# Designing an antibody against a helix-hairpin-helix domain-containing protein

The target is a helix-hairpin-helix domain-containing protein from Odoribacteraceae.

Target sequence: MLVKINKPLKGYGYFGGETAELPDDVAAKFINSGAAIMIQKTEGGEDDNTLPEDLPMRDLLYENGYESVEQILDAKETLTDVKGIGNASACRIIEFCGNYEG

Starting antibody Fv, with heavy and light chains each numbered sequentially: VH: EVQLVESGPALVKPTQTLTLTCSFSGFSLSSSNIYVSWIRQPPGKALEWLALINANENFNYITYSSSLKTRLTISKDTSKSQVVLTMTNMDPVDTATYYCARLLSNSRRRRYEFDLWGRGTLVTVSS VL: QPVLTQPPSASGTPGQRVTISCSGSSSNIGATTVSWYQQVPGTAPKLLIYGNDRRPSGVPDRFSGSKSATSASLAISGLQSEDEADYYCAASDTDDDPIMVFGGGTKLTVL

In silico complex, binder last:
């Protein structure tokens, strides 16, 4: 469940103001105590994935620790080390990132 | 250009209240993953975190160092792109360089880093 | 007393590999990722490593980070004279309300 944290609960460690994806039972504890509000994931912005929406294999790259176009370009020679990224996919990713203006 | 600049008095007498201003440019506090924080460093000693603030249209969040909480107040002025720290009852042991810094967060990665620092301002507490 | 423990000093000669340790607990390094900062004397700290092992743009690849359980390590390979600086680790501590905590710093001397 995607939530906006209003205040932390002891032992969970989120700063207030963060958007967090929590297990439903944990999210319920936050919501019922007034420490968070449920939010809907919207296209283009309210999740924690900072990669461009049109980036090829965006979610796979994010799950493997890539959070910006600059990071991907810095690692272009090792993109195929990511399980699920082959040479063709890596070329599309690099081409997208090389043409990206922000 | 993304910048933070600290300003305030170089000399404060014991018992006085210190007011420091962090002027920032090139970013806003409207994002849920950006905080402004104050950190100090006594001469020749370690960094000590003091406080942070995030305050966007929908949410205000402030937290303080537990040991200094009763002496600290942090606030923002969004119209001036400024964050202000006030520290009461200054003592010679509070002599330090005071930094403001931007904290970036990523809750999924449990990642929190100070990616941008001001140059710091030395505050001397002396009679 | 800093929450994260670092050796107060480290040294090496040019070209050597040096490591700097950072020891924490299950509520900080064990629960969140580590960042590292370089502070050249007389200057502000600068982000060196984030997310345990990621380098920001402009940081040479001879700097690397790692984490195991409640400890982290910064490694500097091919040591150079300009690497002489103070190094700090940091993490969020989640034991109570979340805060940022720093190590005590390590003064690296290049011999």
């Amino acid at each position: 469940m995607l939530v906006k944290i209003n205040k932390p609960l002891k032992g969970y460690g989120y700063f207030g103001g963060e958007t967090a994806e929590l297990p439903d039972d944990v999210a319920a504890k936050f919501i019922n105590s007034g420490a968070a509000i449920m939010i809907q994931k919207t296209e283009g912005g309210e999740d924690d994935n900072t990669l461009p929406e049109d980036l090829p294999m965006r979610d796979l790259l994010y799950e493997n620790g890539y959070e910006s176009v600059e990071q991907i370009l810095d690692a272009k020679e090792t993109l195929t080390d990511v399980k699920g990224i082959g040479n063709a996919s890596a070329c599309r990713i690099i081409e997208f990132c090389g043409n990206y203006e922000g | 250009e993304v910048q933070l600049v600290e300003s305030g008095p170089a000399l404060v007498k014991p018992t006085q209240t210190l007011t420091l201003t962090c002027s920032f440019s090139g970013f806003s506090l409207s994002s849920s993953n950006i905080y402004v924080s104050w950190i100090r460093q006594p001469p020749g000693k370690a960094l000590e975190w003091l406080a942070l603030i995030n305050a966007n249209e929908n949410f205000n969040y402030i937290t303080y160092s537990s040991s200094l909480k009763t002496r600290l107040t942090i606030s923002k002025d969004t119209s001036k792109s400024q964050v202000v720290l006030t520290m009461t009852n200054m003592d010679p042991v509070d002599t330090a360089t005071y930094y403001c810094a931007r904290l970036l967060s990523n809750s999924r990665r449990r990642r929190y880093e100070f990616d941008l620092w001001g140059r710091g301002t030395l505050v001397t507490v002396s009679s | 007393q800093p929450v994260l423990t670092q050796p107060p000093s480290a040294s090496g000669t040019p070209g050597q590999r040096v490591t700097i340790s950072c020891s924490g607990s299950s509520s900080n390094i064990g629960a969140t990722t580590v960042s590292w900062y370089q502070q050249v004397p007389g200057t502000a700290p600068k982000l060196l490593i984030y997310g345990n092992d990621r380098r920001p743009s402009g940081v040479p690849d001879r700097f690397s980070g790692s984490k195991s359980a409640t400890s982290a390590s910064l490694a500097i390979s091919g040591l150079q004279s300009e690497d002489e600086a103070d190094y700090y680790c940091a993490a969020s501590d989640t034991d109570d309300d979340p805060i940022m905590v720093f190590g005590g710093g390590t003064k690296l001397t290049v011999l």

The structures and binding effects described here, however believable, are computed rather than measured.

## Trial 1

Light Y50, a framework residue, hydrogen-bonds to target Q71. In your view, is light Y50P a gain or a loss for binding?

A predicted gain, and it becomes the current lead. Proline only grazes target D81, but the pose shifts, adding hydrogen bonds from heavy S28 and S32 to target D74 and G17. The benefit may come from this repositioning.

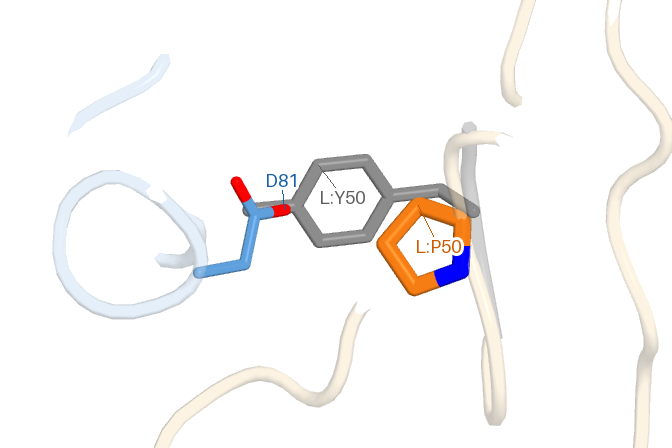
Light Y50P, with the old side chain gray, the new one orange and target D81 blue. Here and below, any dashes link polar atoms that lie close in one sampled model; a bond that most other predictions lack is treated as absent in the text.

## Trial 2

Heavy Y61 rests on target P8, F15 and G16, heavy Y112 contacts target F15 and E18, and heavy D115 brushes target D74. Does heavy Y61F+Y112R+D115Y weaken or strengthen binding?

It strengthens modelled binding, and all three edits stay. In a shifted pose, phenylalanine keeps the packing, arginine salt-bridges target E18, and heavy Y115 lies against target Q71 and D74, hydrogen-bonding to the latter. Better charge matching plausibly helps, though no edit is isolated.

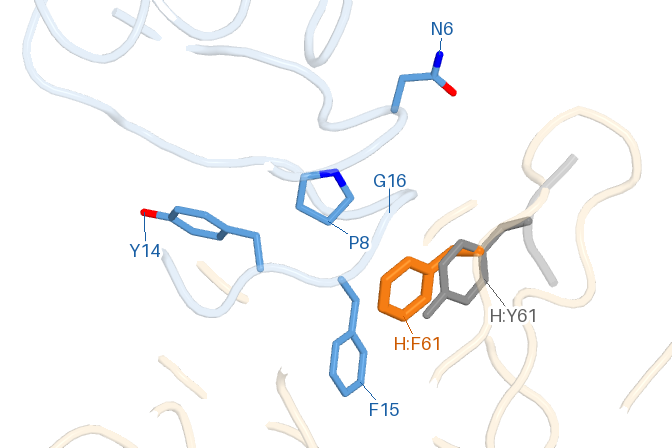
Heavy Y61F with target P8, F15 and G16.

## Trial 3

Heavy R102 in CDR-H3 salt-bridges target E70 and D74, while light P50 has no stable contact. Does heavy R102K + light P50Y impair binding?

Yes, severely, by prediction, so the current lead stands. The variant cannot be placed reliably on the target, leaving no contacts to explain the result.

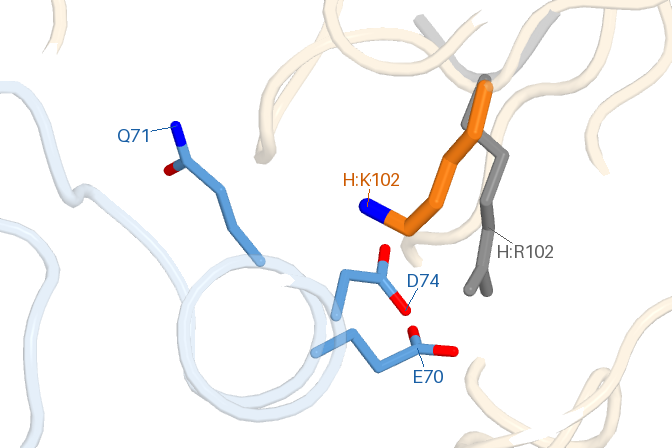
Heavy R102K overlaid on the earlier pose, with target E70, Q71 and D74.

## Trial 4

Heavy R111 in CDR-H3 salt-bridges target E67, and light P50 lacks a steady partner. Would you call heavy R111Y + light P50Y a gain or a loss?

A computed loss, and the pair is dropped. Light Y50 packs against target T78 and D81, while heavy Y111 only skims D81. The new packing probably cannot repay the lost salt bridge.

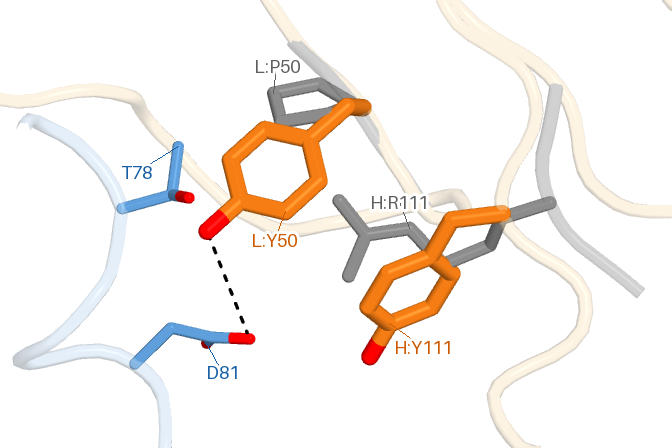
Light P50Y and heavy R111Y with target T78 and D81.

## Trial 5

Heavy S107 in CDR-H3 touches target Y14 and E18 and hydrogen-bonds to the T19 backbone. Heavy R111 still pairs with target E67, and light P50 remains unengaged. Does heavy S107A+R111Y + light P50Y weaken or strengthen binding?

It weakens predicted binding, so nothing carries forward. The pose shifts, alanine keeps the packing without the hydrogen bond, and both tyrosines reach target D81. The missing salt bridge is again a suspect.

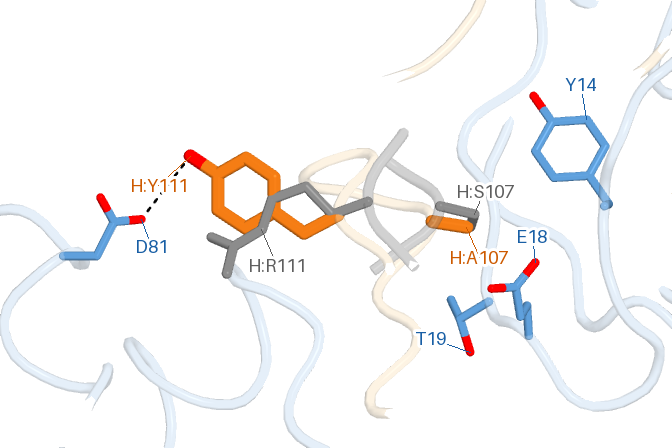
Heavy S107A+R111Y with target Y14, E18, T19 and D81.

## Trial 6

Heavy S32 in CDR-H1 hydrogen-bonds to target K4 and G17, and light D96 in CDR-L3 salt-bridges target K10. Does heavy S32K + light D96E impair binding?

Yes, modelled binding falls sharply, and both are discarded. Glutamate keeps the bridge, but the pose is different, with heavy K32 merely brushing target F96 and N99. A long cation may fit poorly beside target K4.

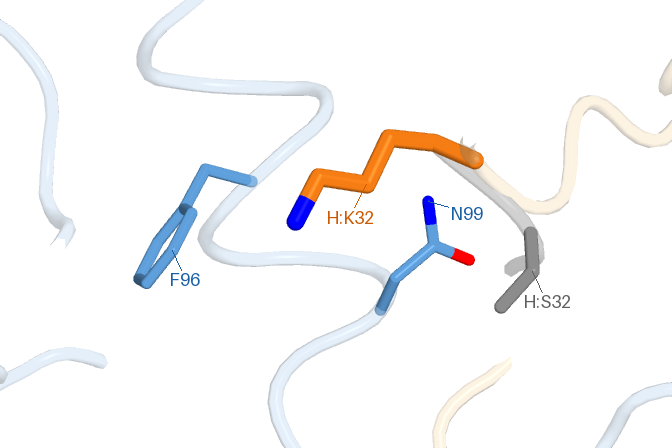
Heavy S32K with target F96 and N99.

## Trial 7

In CDR-H3, heavy R102 pairs with target E70 and D74, while heavy E113 holds no lasting contact. Is heavy R102K+E113Y a gain or a loss, would you say?

A predicted gain, and both join the current lead. Lysine preserves both salt bridges, and tyrosine hydrogen-bonds to target E67. Replacing an acid with a hydrogen-bond donor probably suits this acidic surface, although the edits are not separated.

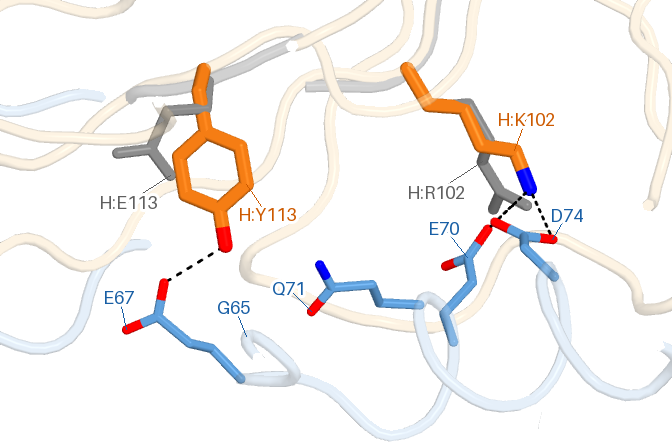
Heavy R102K+E113Y with target E67, E70 and D74.

## Trial 8

Heavy L104 lies against target E67, S68 and Q71, and heavy S107 touches target E18 and bonds to the T19 backbone. Does heavy L104V+S107A weaken or strengthen binding?

It strengthens computed binding, and both are kept. Valine retains only target E67, alanine packs against target Y14 and E18, and heavy N33 gains target G17. Smaller side chains may let CDR-H3 settle more comfortably.

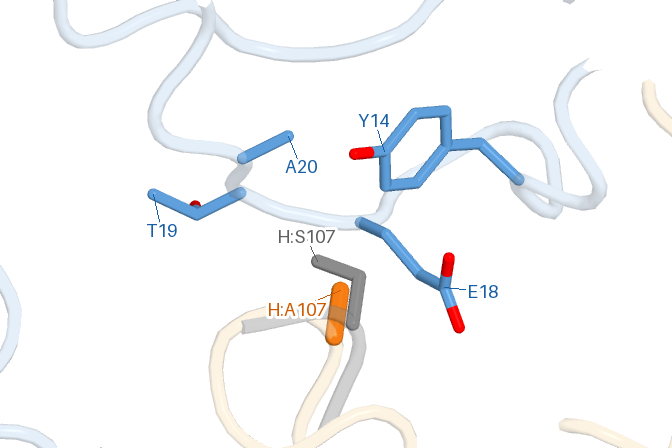
Heavy S107A with target Y14, E18, T19 and A20.

## Trial 9

Heavy R111 hydrogen-bonds to target Y62 and salt-bridges E67, while light S92 in CDR-L3 has no regular partner. Does heavy R111Y + light S92T impair binding?

Yes, the predicted damage is large, and the current lead holds. Tyrosine scarcely reaches target E67, and threonine grazes target G13 and F15. All three variants containing heavy R111Y fare worse, suggesting that the arginine matters.

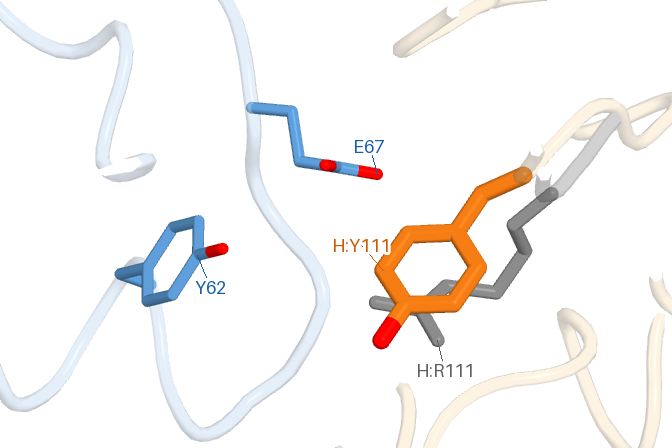
Heavy R111Y with target Y62 and E67.

## Trial 10

Heavy F59 in CDR-H2 covers target G17, heavy Y115 engages target Q71 and D74, and light D96 salt-bridges target K10. Do you expect a gain or a loss from heavy F59N+Y115A + light D96F?

A large modelled loss, so none is retained. Asparagine bonds to the target N6 backbone and alanine touches target E70, but the tyrosine's contacts and the aspartate's salt bridge vanish. Either loss could be responsible.

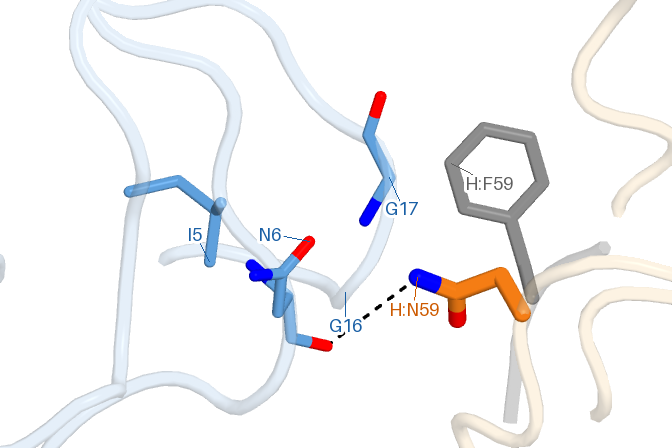
Heavy F59N with target N6, G16 and G17.

## Trial 11

In CDR-H3, heavy R109 salt-bridges target D48, and heavy Y115 rests on target Q71 and D74. Does heavy R109N+Y115S weaken or strengthen binding?

It greatly weakens predicted binding and is set aside. The pose shifts, and neither replacement holds a steady contact. These neutral side chains are probably too short to reach the acids.

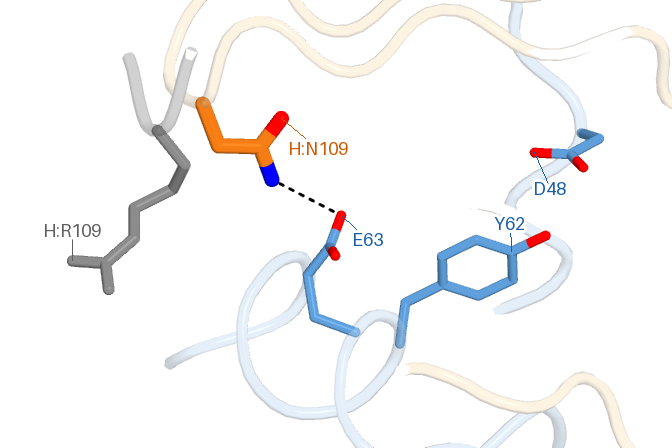
Heavy R109N with target D48, Y62 and E63.

## Trial 12

Heavy I34 in CDR-H1 leans on target E70, and light D97 in CDR-L3 salt-bridges target K10. Does heavy I34P + light D97R impair binding?

Yes, computed binding suffers, and the current lead is unchanged. Proline still touches target E70, but arginine finds no stable partner. Reversing the charge beside a lysine is a likely cost, and proline may also constrain its loop.

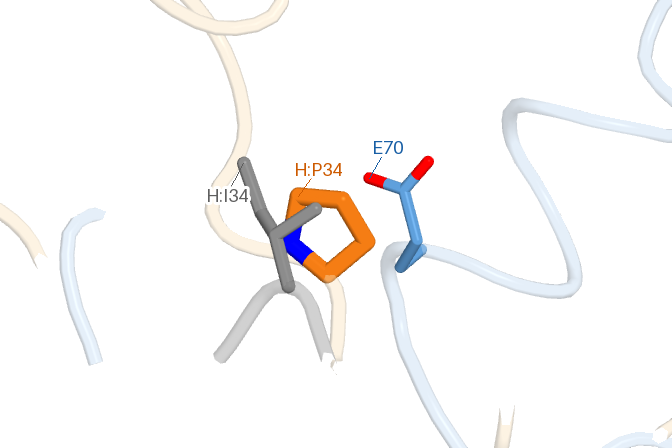
Heavy I34P with target E70.

## Trial 13

Heavy V104 touches target E67, while light D96 pairs with target K10 and shares a backbone hydrogen bond with target G11. Is heavy V104R + light D96P a gain or a loss, in your view?

A steep predicted loss, and neither stays. Arginine lies against target S68 without forming a salt bridge, and proline keeps only the backbone bond. Added bulk and the lost charge pair may both contribute.

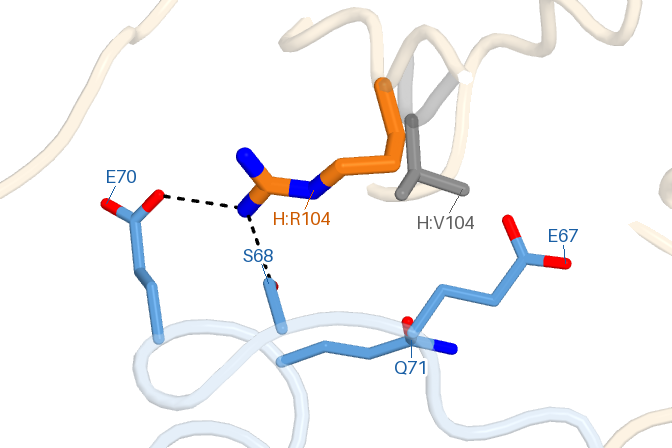
Heavy V104R with target E67, S68, E70 and Q71.

## Trial 14

Heavy N56 in CDR-H2 has no persistent contact, and light I99 in CDR-L3 just brushes target F15. Does heavy N56D + light I99T weaken or strengthen binding?

It strengthens modelled binding and becomes the current lead. Neither new residue steadily touches the target, so their contacts do not explain this. The effect may be indirect, since heavy N33 trades its bond to target G17 for bonds to E67 and S68.

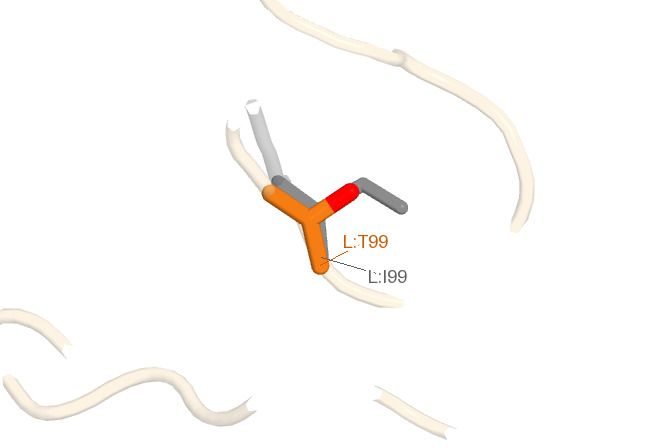
Light I99T, with no target residue near enough to draw.

## Trial 15

Heavy S28 in CDR-H1 skims target E70, and heavy Y113 hydrogen-bonds to target G65, E67 and Q71. Does heavy S28K+Y113W impair binding?

Yes, predicted binding declines, and the pair is dropped. Lysine likewise only skims target E70, while tryptophan packs against target E67 without those hydrogen bonds. The tyrosine hydroxyl is probably missed.

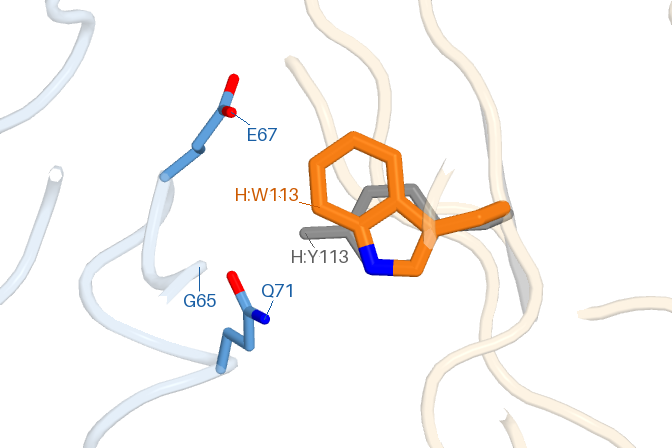
Heavy Y113W with target G65, E67 and Q71.

## Trial 16

Heavy Y115 lies across target Q71 and D74 and hydrogen-bonds to the latter. Would you judge heavy Y115Q a gain or a loss?

A large computed loss, this time from one edit, so tyrosine stays. Glutamine hardly reaches target S68, the pose shifts, and heavy N33 and I34 lose contacts. Polarity alone apparently cannot replace the ring and its hydroxyl.

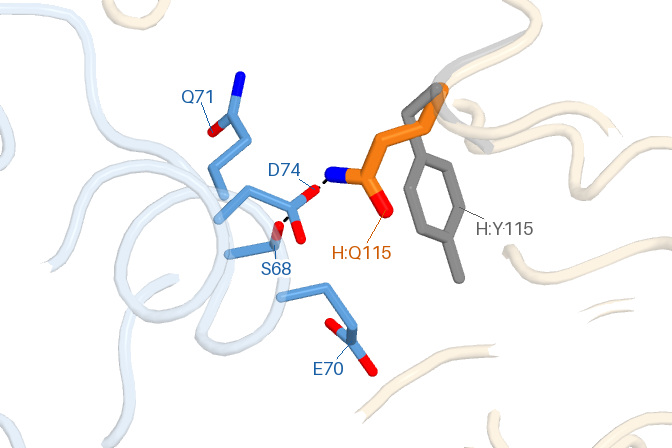
Heavy Y115Q with target S68, E70, Q71 and D74.

## What this target wants

The best design comes from trial 14 and is predicted to bind far better than the start. It carries heavy N56D+Y61F+R102K+L104V+S107A+Y112R+E113Y+D115Y and light Y50P+I99T.

Final sequence: VH: EVQLVESGPALVKPTQTLTLTCSFSGFSLSSSNIYVSWIRQPPGKALEWLALINADENFNFITYSSSLKTRLTISKDTSKSQVVLTMTNMDPVDTATYYCAKLVSNARRRRRYFYLWGRGTLVTVSS VL: QPVLTQPPSASGTPGQRVTISCSGSSSNIGATTVSWYQQVPGTAPKLLIPGNDRRPSGVPDRFSGSKSATSASLAISGLQSEDEADYYCAASDTDDDPTMVFGGGTKLTVL

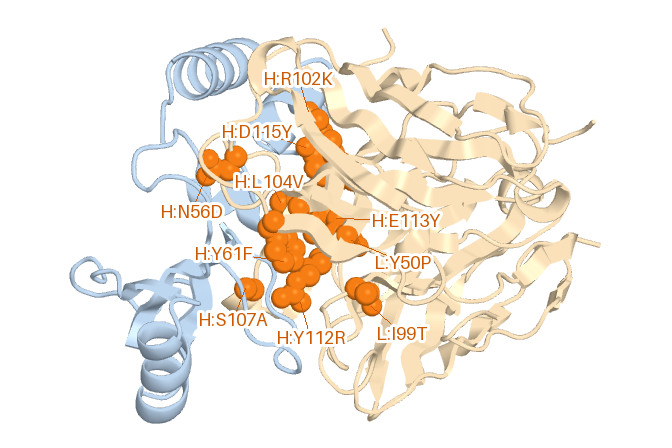
The final complex, with the target pale blue, the binder pale orange and the changed side chains as orange spheres.

The predictions favor a positively charged CDR-H3 facing the target's acids: heavy K102 with target E70 and D74, and heavy R108, R109, R111 and R112 with target E21, D48, E67 and E18, respectively. Target K10 calls for the opposite charge, supplied by light D96 and D97.

They also favor tyrosines at heavy 113 and 115, which hydrogen-bond along target G65 to D74, with the firmest evidence at 115. Heavy Y35, L52 and F61 and light P98 and M100 provide aromatic and nonpolar packing around target F15. Compact side chains appear to suit heavy 104 and 107, and proline is preferred to tyrosine at light 50.

The predictions argue against replacing heavy Y115. Less directly, because those edits come in combinations, they also discourage removing the charges at heavy 109 and 111 or light 96 and 97, and placing long cations at heavy 32 or 104.